Target, an MD-2-related lipid-recognition domain-containing protein from Mollusca: MIRVCIFLALLSISFADNVKFKDCGSVVGKINSVDVNPCPTEPCQLKKNTNVTISMDFLPNSNSATFKTVVHGIIGGVPVPFPTANGDVNPPVPIQQNQKITYTNAIFVEPAYPKISLVVKWEIQDSTGKDFACFVVPAMIVG

Starting design, an 89-residue minibinder: SEKEELKFFKDYFKIFEEPDSPEMIEKKMNFMVDLLVKYLKKEDGTPYTKEDAEKYVSSMPKEEFKKNAKETYNANKEIFEELLEKKKQ

Backbone model:
Amino acid sequence: MIRVCIFLALLSISFADNVKFKDCGSVVGKINSVDVNPCPTEPCQLKKNTNVTISMDFLPNSNSATFKTVVHGIIGGVPVPFPTANGDVNPPVPIQQNQKITYTNAIFVEPAYPKISLVVKWEIQDSTGKDFACFVVPAMIVG
Amino acid sequence: SEKEELKFFKDYFKIFEEPDSPEMIEKKMNFMVDLLVKYLKKEDGTPYTKEDAEKYVSSMPKEEFKKNAKETYNANKEIFEELLEKKKQ
């Protein structure tokens, strides 16, 4: 009995699909959740030469025919651009106000990146450049 | 090298924990210039020269730099402290 409880407690250390994030200015939307995979422990360890997938649910507060993904790694106060594919939304564009969106994307962790802690700033912009979603997540680049 | 990267990380916390005086803001910005040159690439995939890195960092309004630096430092400190506590247990 006691051995089973201890074993289950150790298994509960291994979390989870959702990550802790801070909203950084979702002016035309509201973020419900952010999932990062792989991220078995926080801060997420982003392994070089691998893909890291992002899934996010948000509620749009405006209509938009398009969206744009903009990603920066914030290192010591400087937002360094990370070139990123635009990703996918479901339901697809056009984005409708008050209809929940599931956003998915991936980023490749380049081998040239330094092994440091940074804050990943991820923005999804409407057609006028306003953020449907803006979140920051601390991360570590590992080899 | 692994030792250089470890020193970089320790220097980051020492530098960015300091209050924002005009002298300290310049020191923080210069730290970022060195990071861009040593470790990062421009959007087109080419290396930063020192001149390009200085131009990029100095193009940011100082109040925006301060805000981003404080938010980044606080976020990293909070999470790093949680990790240190878990390792002690």

The site on the target comprised two largely hydrophobic stretches. The first, from His72 to Pro83, included two strands joined by a Gly76–Gly77 turn. The second, from Ala112 to Val119, ran from a loop into a strand, with Met140 nearby. Every structure and binding outcome described here was predicted by computation rather than measured. Each variant was compared with the parent sequence, meaning the best design at that point.

## Variant 1: N68D

N68D replaced Asn68 in binder helix 4, whose contacts were unknown because the starting design could not be placed reliably on the target. For this variant, predicted affinity fell relative to the parent sequence. Its placement was also uncertain, so no contact explained the cost of the added negative charge. The edit was dropped.

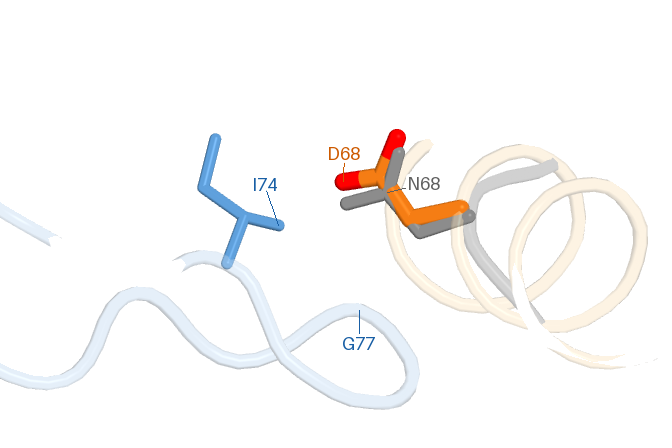
N68D is shown with the old binder laid onto the new pose, the old side chain in gray, the new one in orange, and target Ile74 and Gly77 in blue. Throughout, dashed lines are the polar contacts of just the one model drawn; the text goes by what most predictions agree on, which may be fewer bonds.

## Variant 2: A69S

A69S added a hydroxyl to Ala69 in helix 4, which likewise had no assignable partners. With this edit, the modelled complex stayed about as stable as before. The binding geometry remained unresolved, and alanine was kept.

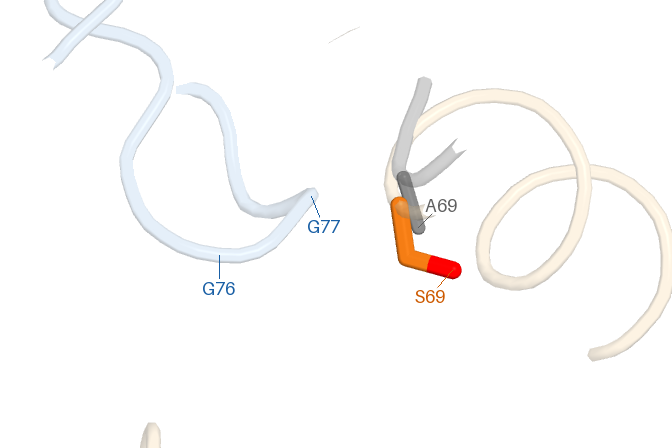
A69S is shown beside target Gly76 and Gly77.

## Variant 3: L83F

L83F put an aromatic ring in place of Leu83, another helix 4 residue with undefined contacts. Of the parent sequence and the variant, neither was predicted to be the better binder. Phe83 could not be located against the target with confidence, and the edit was set aside.

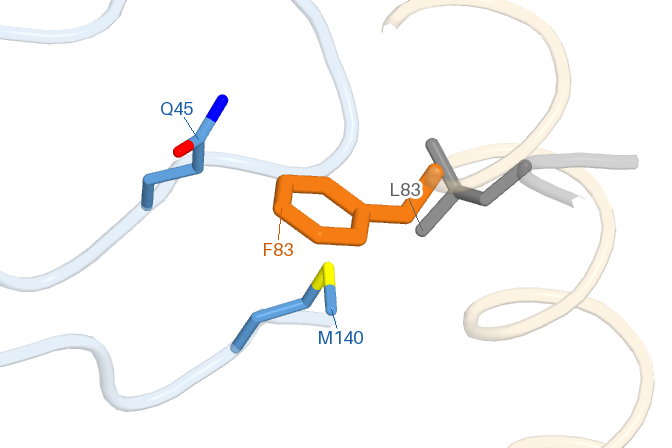
L83F is shown with target Gln45 and Met140, with the old binder superimposed on the new pose.

## Variant 4: L40F

L40F enlarged Leu40, which lay in the loop after helix 2 and had no established contacts. The edit was predicted to be highly favorable for binding. The binder now adopted a defined pose, with Phe40 nestled against target Ile75, Val80, Phe82, Tyr113 and Pro114. The ring probably filled a hydrophobic, partly aromatic pocket better than leucine, anchoring the binder to both stretches of the site. L40F was carried forward.

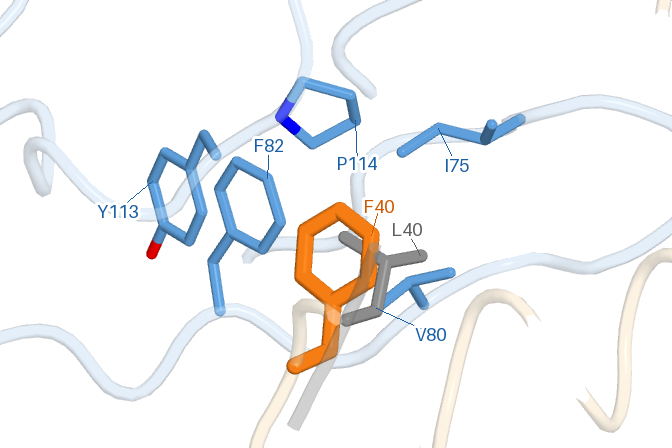
L40F is shown among target Ile75, Val80, Phe82, Tyr113 and Pro114.

## Variant 5: Y56L

Y56L replaced Tyr56 in helix 3, which lay against target Val78 and Pro81 and hydrogen-bonded to the backbone of Pro79. For this variant, computed affinity dropped below that of the parent sequence. The pose became uncertain again. Leucine lacks both the ring and the hydroxyl, which may have helped hold the binder along the target strand. Tyrosine was retained.

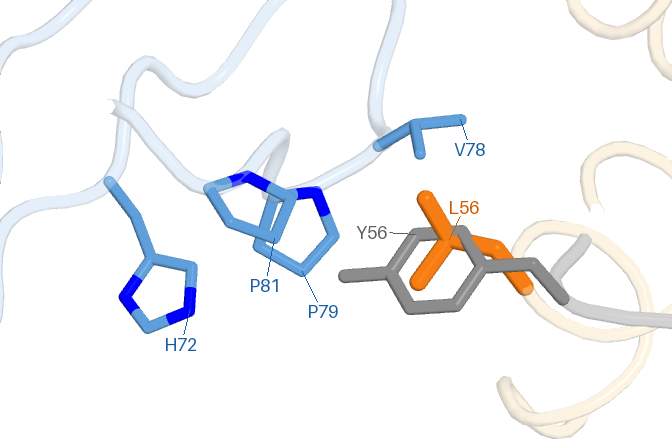
Y56L is shown with target His72, Val78, Pro79 and Pro81.

## Variant 6: M60V

M60V shortened Met60, in the loop after helix 3, which touched target Gly77, Val78 and Pro79. Owing to this edit, the modelled complex strengthened. Val60 kept only the contact with Pro79, so additional packing did not explain the gain. A compact, branched side chain may have been less costly to fix in place than flexible methionine. M60V joined L40F in the parent sequence.

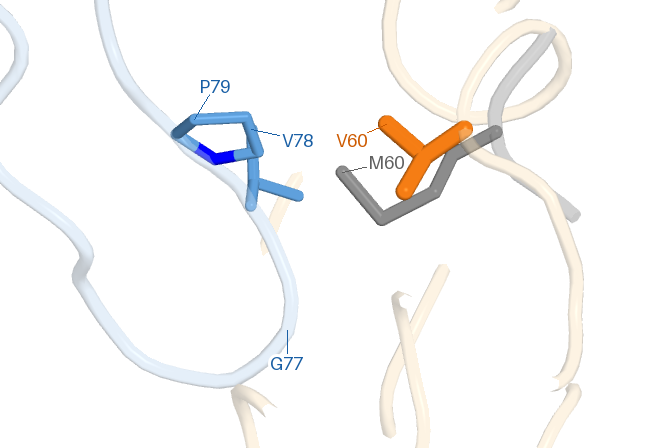
M60V is shown beside target Gly77, Val78 and Pro79.

## Variant 7: L35V

L35V trimmed Leu35 in helix 2, which rested on target Ile75. Neither the variant nor the parent sequence emerged as the better predicted binder. Val35 made no consistent contact, and a salt bridge from binder Glu5 to target Lys48 disappeared, suggesting that both interactions were dispensable. The edit was not adopted.

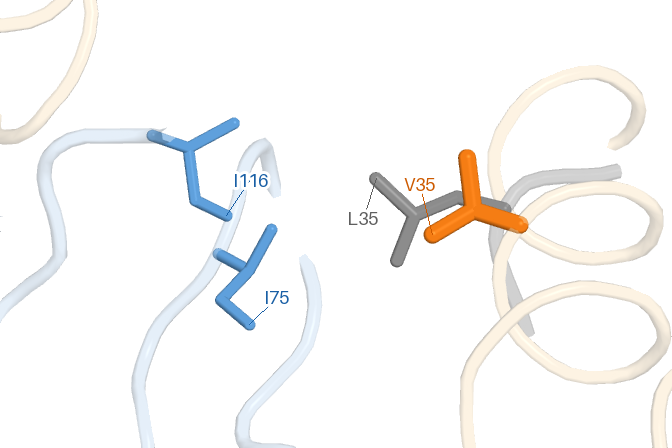
L35V is shown with target Ile75 and Ile116.

## Variant 8: A69F

A69F added a ring to Ala69 in helix 4, whose backbone hydrogen-bonded to that of target Gly76. The edit was computed to be unfavorable for binding. Phe69 only grazed target Gly77, and both its own bond to Gly76 and that of binder Thr72 were lost, although binder Tyr56 gained packing against target Pro79. The bulky ring probably held the helix away from the turn. Alanine stayed.

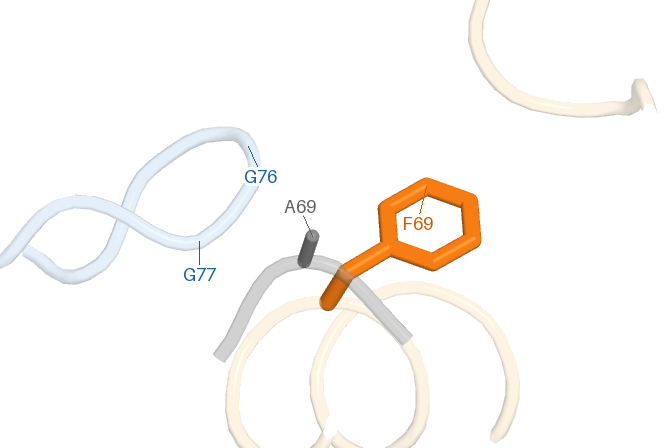
A69F is shown next to target Gly76 and Gly77.

## Variant 9: Y56L with Val60

Y56L was tested again, now in a parent sequence carrying Val60, where Tyr56 still contacted target Val78 and Pro81 and bonded to the Pro79 backbone. For this variant, predicted affinity declined. Leu56 preserved the packing but not the hydrogen bond. Binder Asn68 also lost its bond to target Gly77, while binder Glu43 gained contact with target Pro83. Hydrophobic contact alone appeared insufficient at position 56, and the edit was discarded.

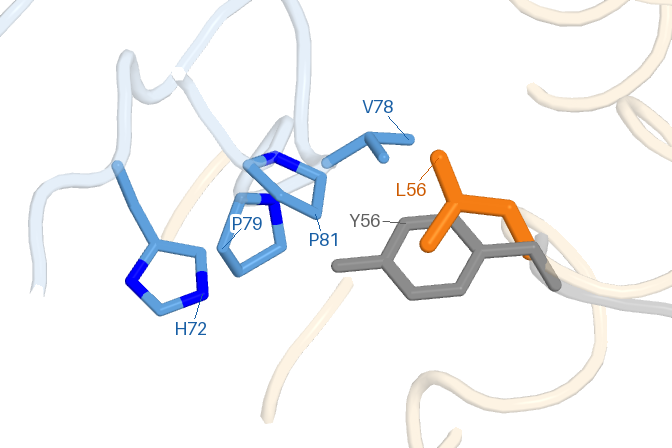
Y56L is shown alongside target His72, Val78, Pro79 and Pro81.

## Variant 10: F65K

F65K placed a charge in helix 4, where Phe65 covered target Gly77 and Val78. As a result of the edit, the predicted complex weakened. Lys65 merely brushed Gly77. Binder Val57 and Phe9 lost contact with target Val78 and Lys115, respectively, and the Glu5 salt bridge was absent. Lysine was probably a poor substitute for a broad nonpolar surface beside Val78, and phenylalanine was kept.

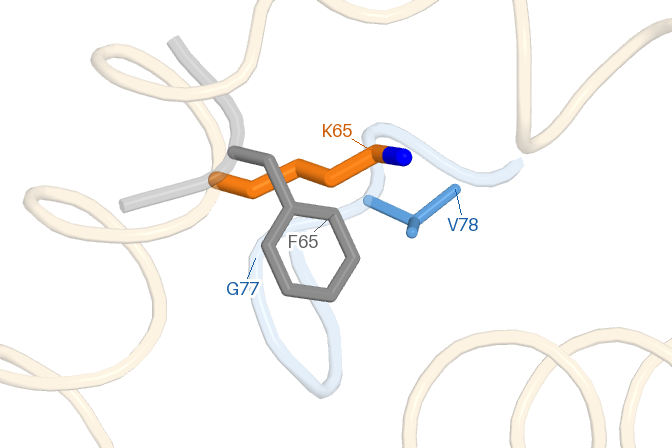
F65K is shown beside target Gly77 and Val78.

## Variant 11: M32V

M32V shortened Met32 in helix 2, which spanned target Ile75, Gly76 and Val78. Of the two designs, the parent sequence was by far the better predicted binder. Val32 still met Gly76 and Val78 but no longer reached Ile75. The hydrogen bonds from binder Ala69 and Thr72 to Gly76 vanished, as did the Glu5 salt bridge. Methionine was retained; its reach probably helped seat the target turn against helix 4.

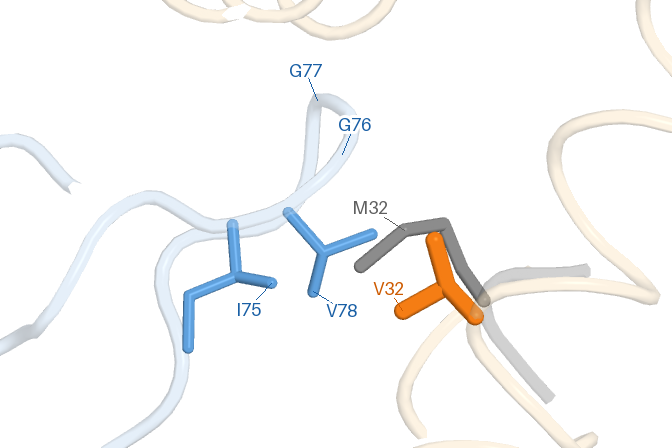
M32V is shown with target Ile75, Gly76, Gly77 and Val78.

## Variant 12: K42I

K42I replaced Lys42, in the loop after helix 2, which made only glancing contact with target Pro83. The edit was predicted to be unfavorable for binding. Ile42 had no persistent partner, and neighboring Glu43 lost its contact with target Pro81. These small changes did not clearly explain the result, though a branched hydrophobic residue may have altered the loop's shape. Lysine remained.

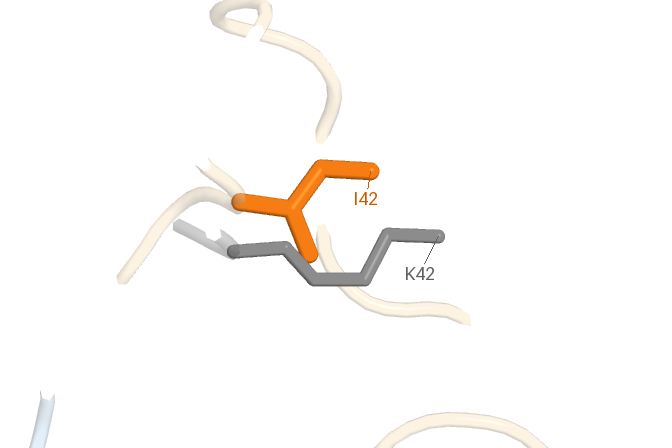
K42I is shown with no target residue near enough to be drawn.

## Variant 13: T72S

T72S removed a methyl group from Thr72 in helix 4, which touched target Ile75 and hydrogen-bonded to the Gly76 backbone. For this variant, expected affinity stayed about level with that of the parent sequence. Ser72 kept the bond but lost the packing. Binder Asn76 gained contact with target Ile116, while binder Asn68 lost its bond to Gly77. The hydroxyl seemed to matter more than the methyl. The edit was not carried forward.

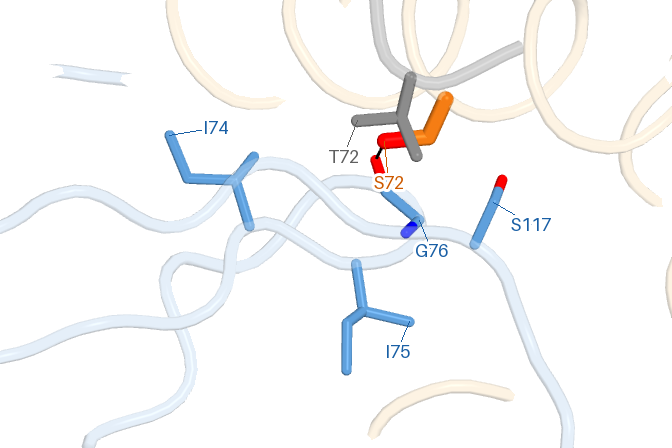
T72S is shown among target Ile74, Ile75, Gly76 and Ser117.

## Variant 14: N68G

N68G removed the side chain of Asn68 in helix 4, which lay against target Ile74 and Gly77 and bonded to the Gly77 backbone. Owing to this edit, the computed complex weakened. Gly68 only skimmed Gly76 and Gly77, and binder Ala69 lost its backbone bond to Gly76. Because T72S had shed the Gly77 bond without evident cost, lost packing or a more flexible helix was the likelier cause. Asparagine was kept.

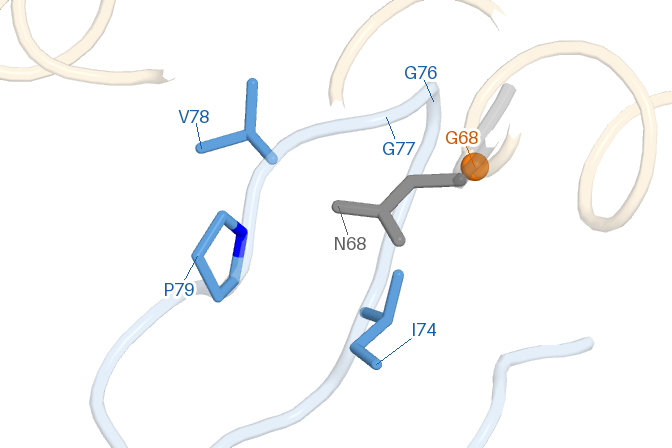
N68G is shown with target Ile74, Gly76, Gly77, Val78 and Pro79.

## Variant 15: Y56Q

Y56Q put a flexible amide in helix 3, where Tyr56 engaged target Val78, Pro81 and the Pro79 backbone. Between the variant and the parent sequence, the latter was predicted to bind far better. Gln56 made only marginal contact from Val78 to Pro81. Binder Val60 left Pro79, and the Asn68 hydrogen bond and Glu5 salt bridge were lost, although binder Ile79 reached target Ser117. Together with the milder loss for leucine, this suggested that both the packing and the hydrogen bond of tyrosine contributed. The edit was dropped.

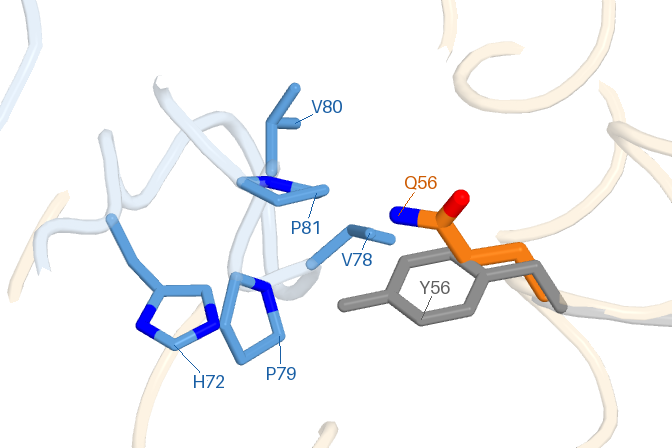
Y56Q is shown beside target His72, Val78, Pro79, Val80 and Pro81.

## Variant 16: A75G

A75G removed the methyl group of Ala75 in helix 4, which had no stable contact with the target. The edit was predicted to be strongly favorable for binding. Gly75 itself only lightly touched target Ser117 and Met140, but binder Thr72 now pressed against Ser117 and Leu118, and binder Glu78 against Met140. In helix 1, Phe9 left target Lys115 and Ile116, and Glu5 lost its bridge to Lys48. Although glycine usually destabilizes helices, here it probably let helix 4 settle closer to the target strands. A75G was carried forward.

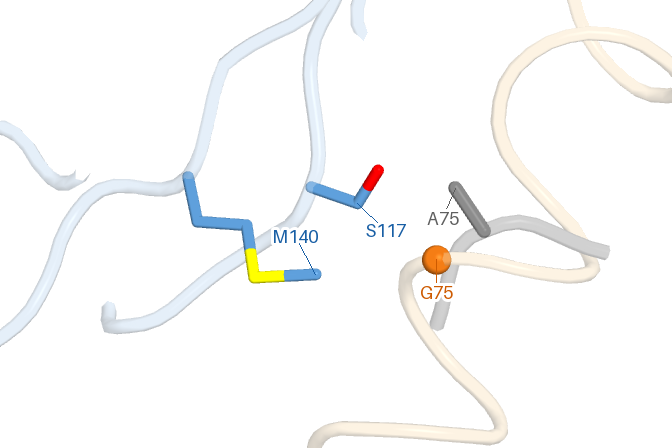
A75G is shown with target Ser117 and Met140, with the old binder overlaid on the new pose.

## Final design

The best design overall combined L40F, M60V and A75G. It was predicted to bind far better than the starting design, and its interface was modelled with confidence.

Final sequence: SEKEELKFFKDYFKIFEEPDSPEMIEKKMNFMVDLLVKYFKKEDGTPYTKEDAEKYVSSVPKEEFKKNAKETYNGNKEIFEELLEKKKQ

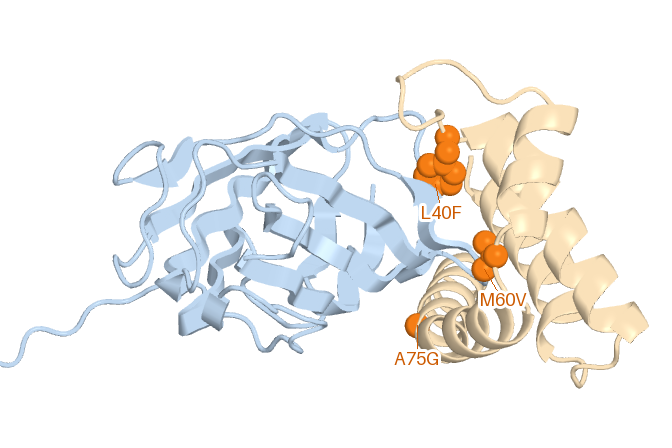
The whole final complex is shown with the target in pale blue, the binder in pale orange, and the side chains that differ from the start as orange spheres.

## What the predictions favored

The predictions favored a binder that surrounded the target's Ile75–Pro81 segment with nonpolar side chains. These were phenylalanine at binder position 40, bridging to target Tyr113 and Pro114, a long methionine at 32, phenylalanine at 65 and a compact valine at 60. Tyrosine at 56 supplied both a packing surface and a hydrogen bond to the target backbone.

Along helix 4, they favored a close approach: asparagine at 68, a small residue at 69 and a hydroxyl at 72 against the target's glycine turn, and glycine at 75 facing target Ser117 and Met140. Binder Asn76 and Ile79 also engaged the target around Ser117, and binder Glu5 paired with target Lys115, but these positions were never varied.

By the same predictions, the changes to avoid were above all valine at 32 and glutamine at 56, followed by leucine at 56, lysine at 65, a bulky ring at 69, glycine or aspartate at 68, and isoleucine at 42.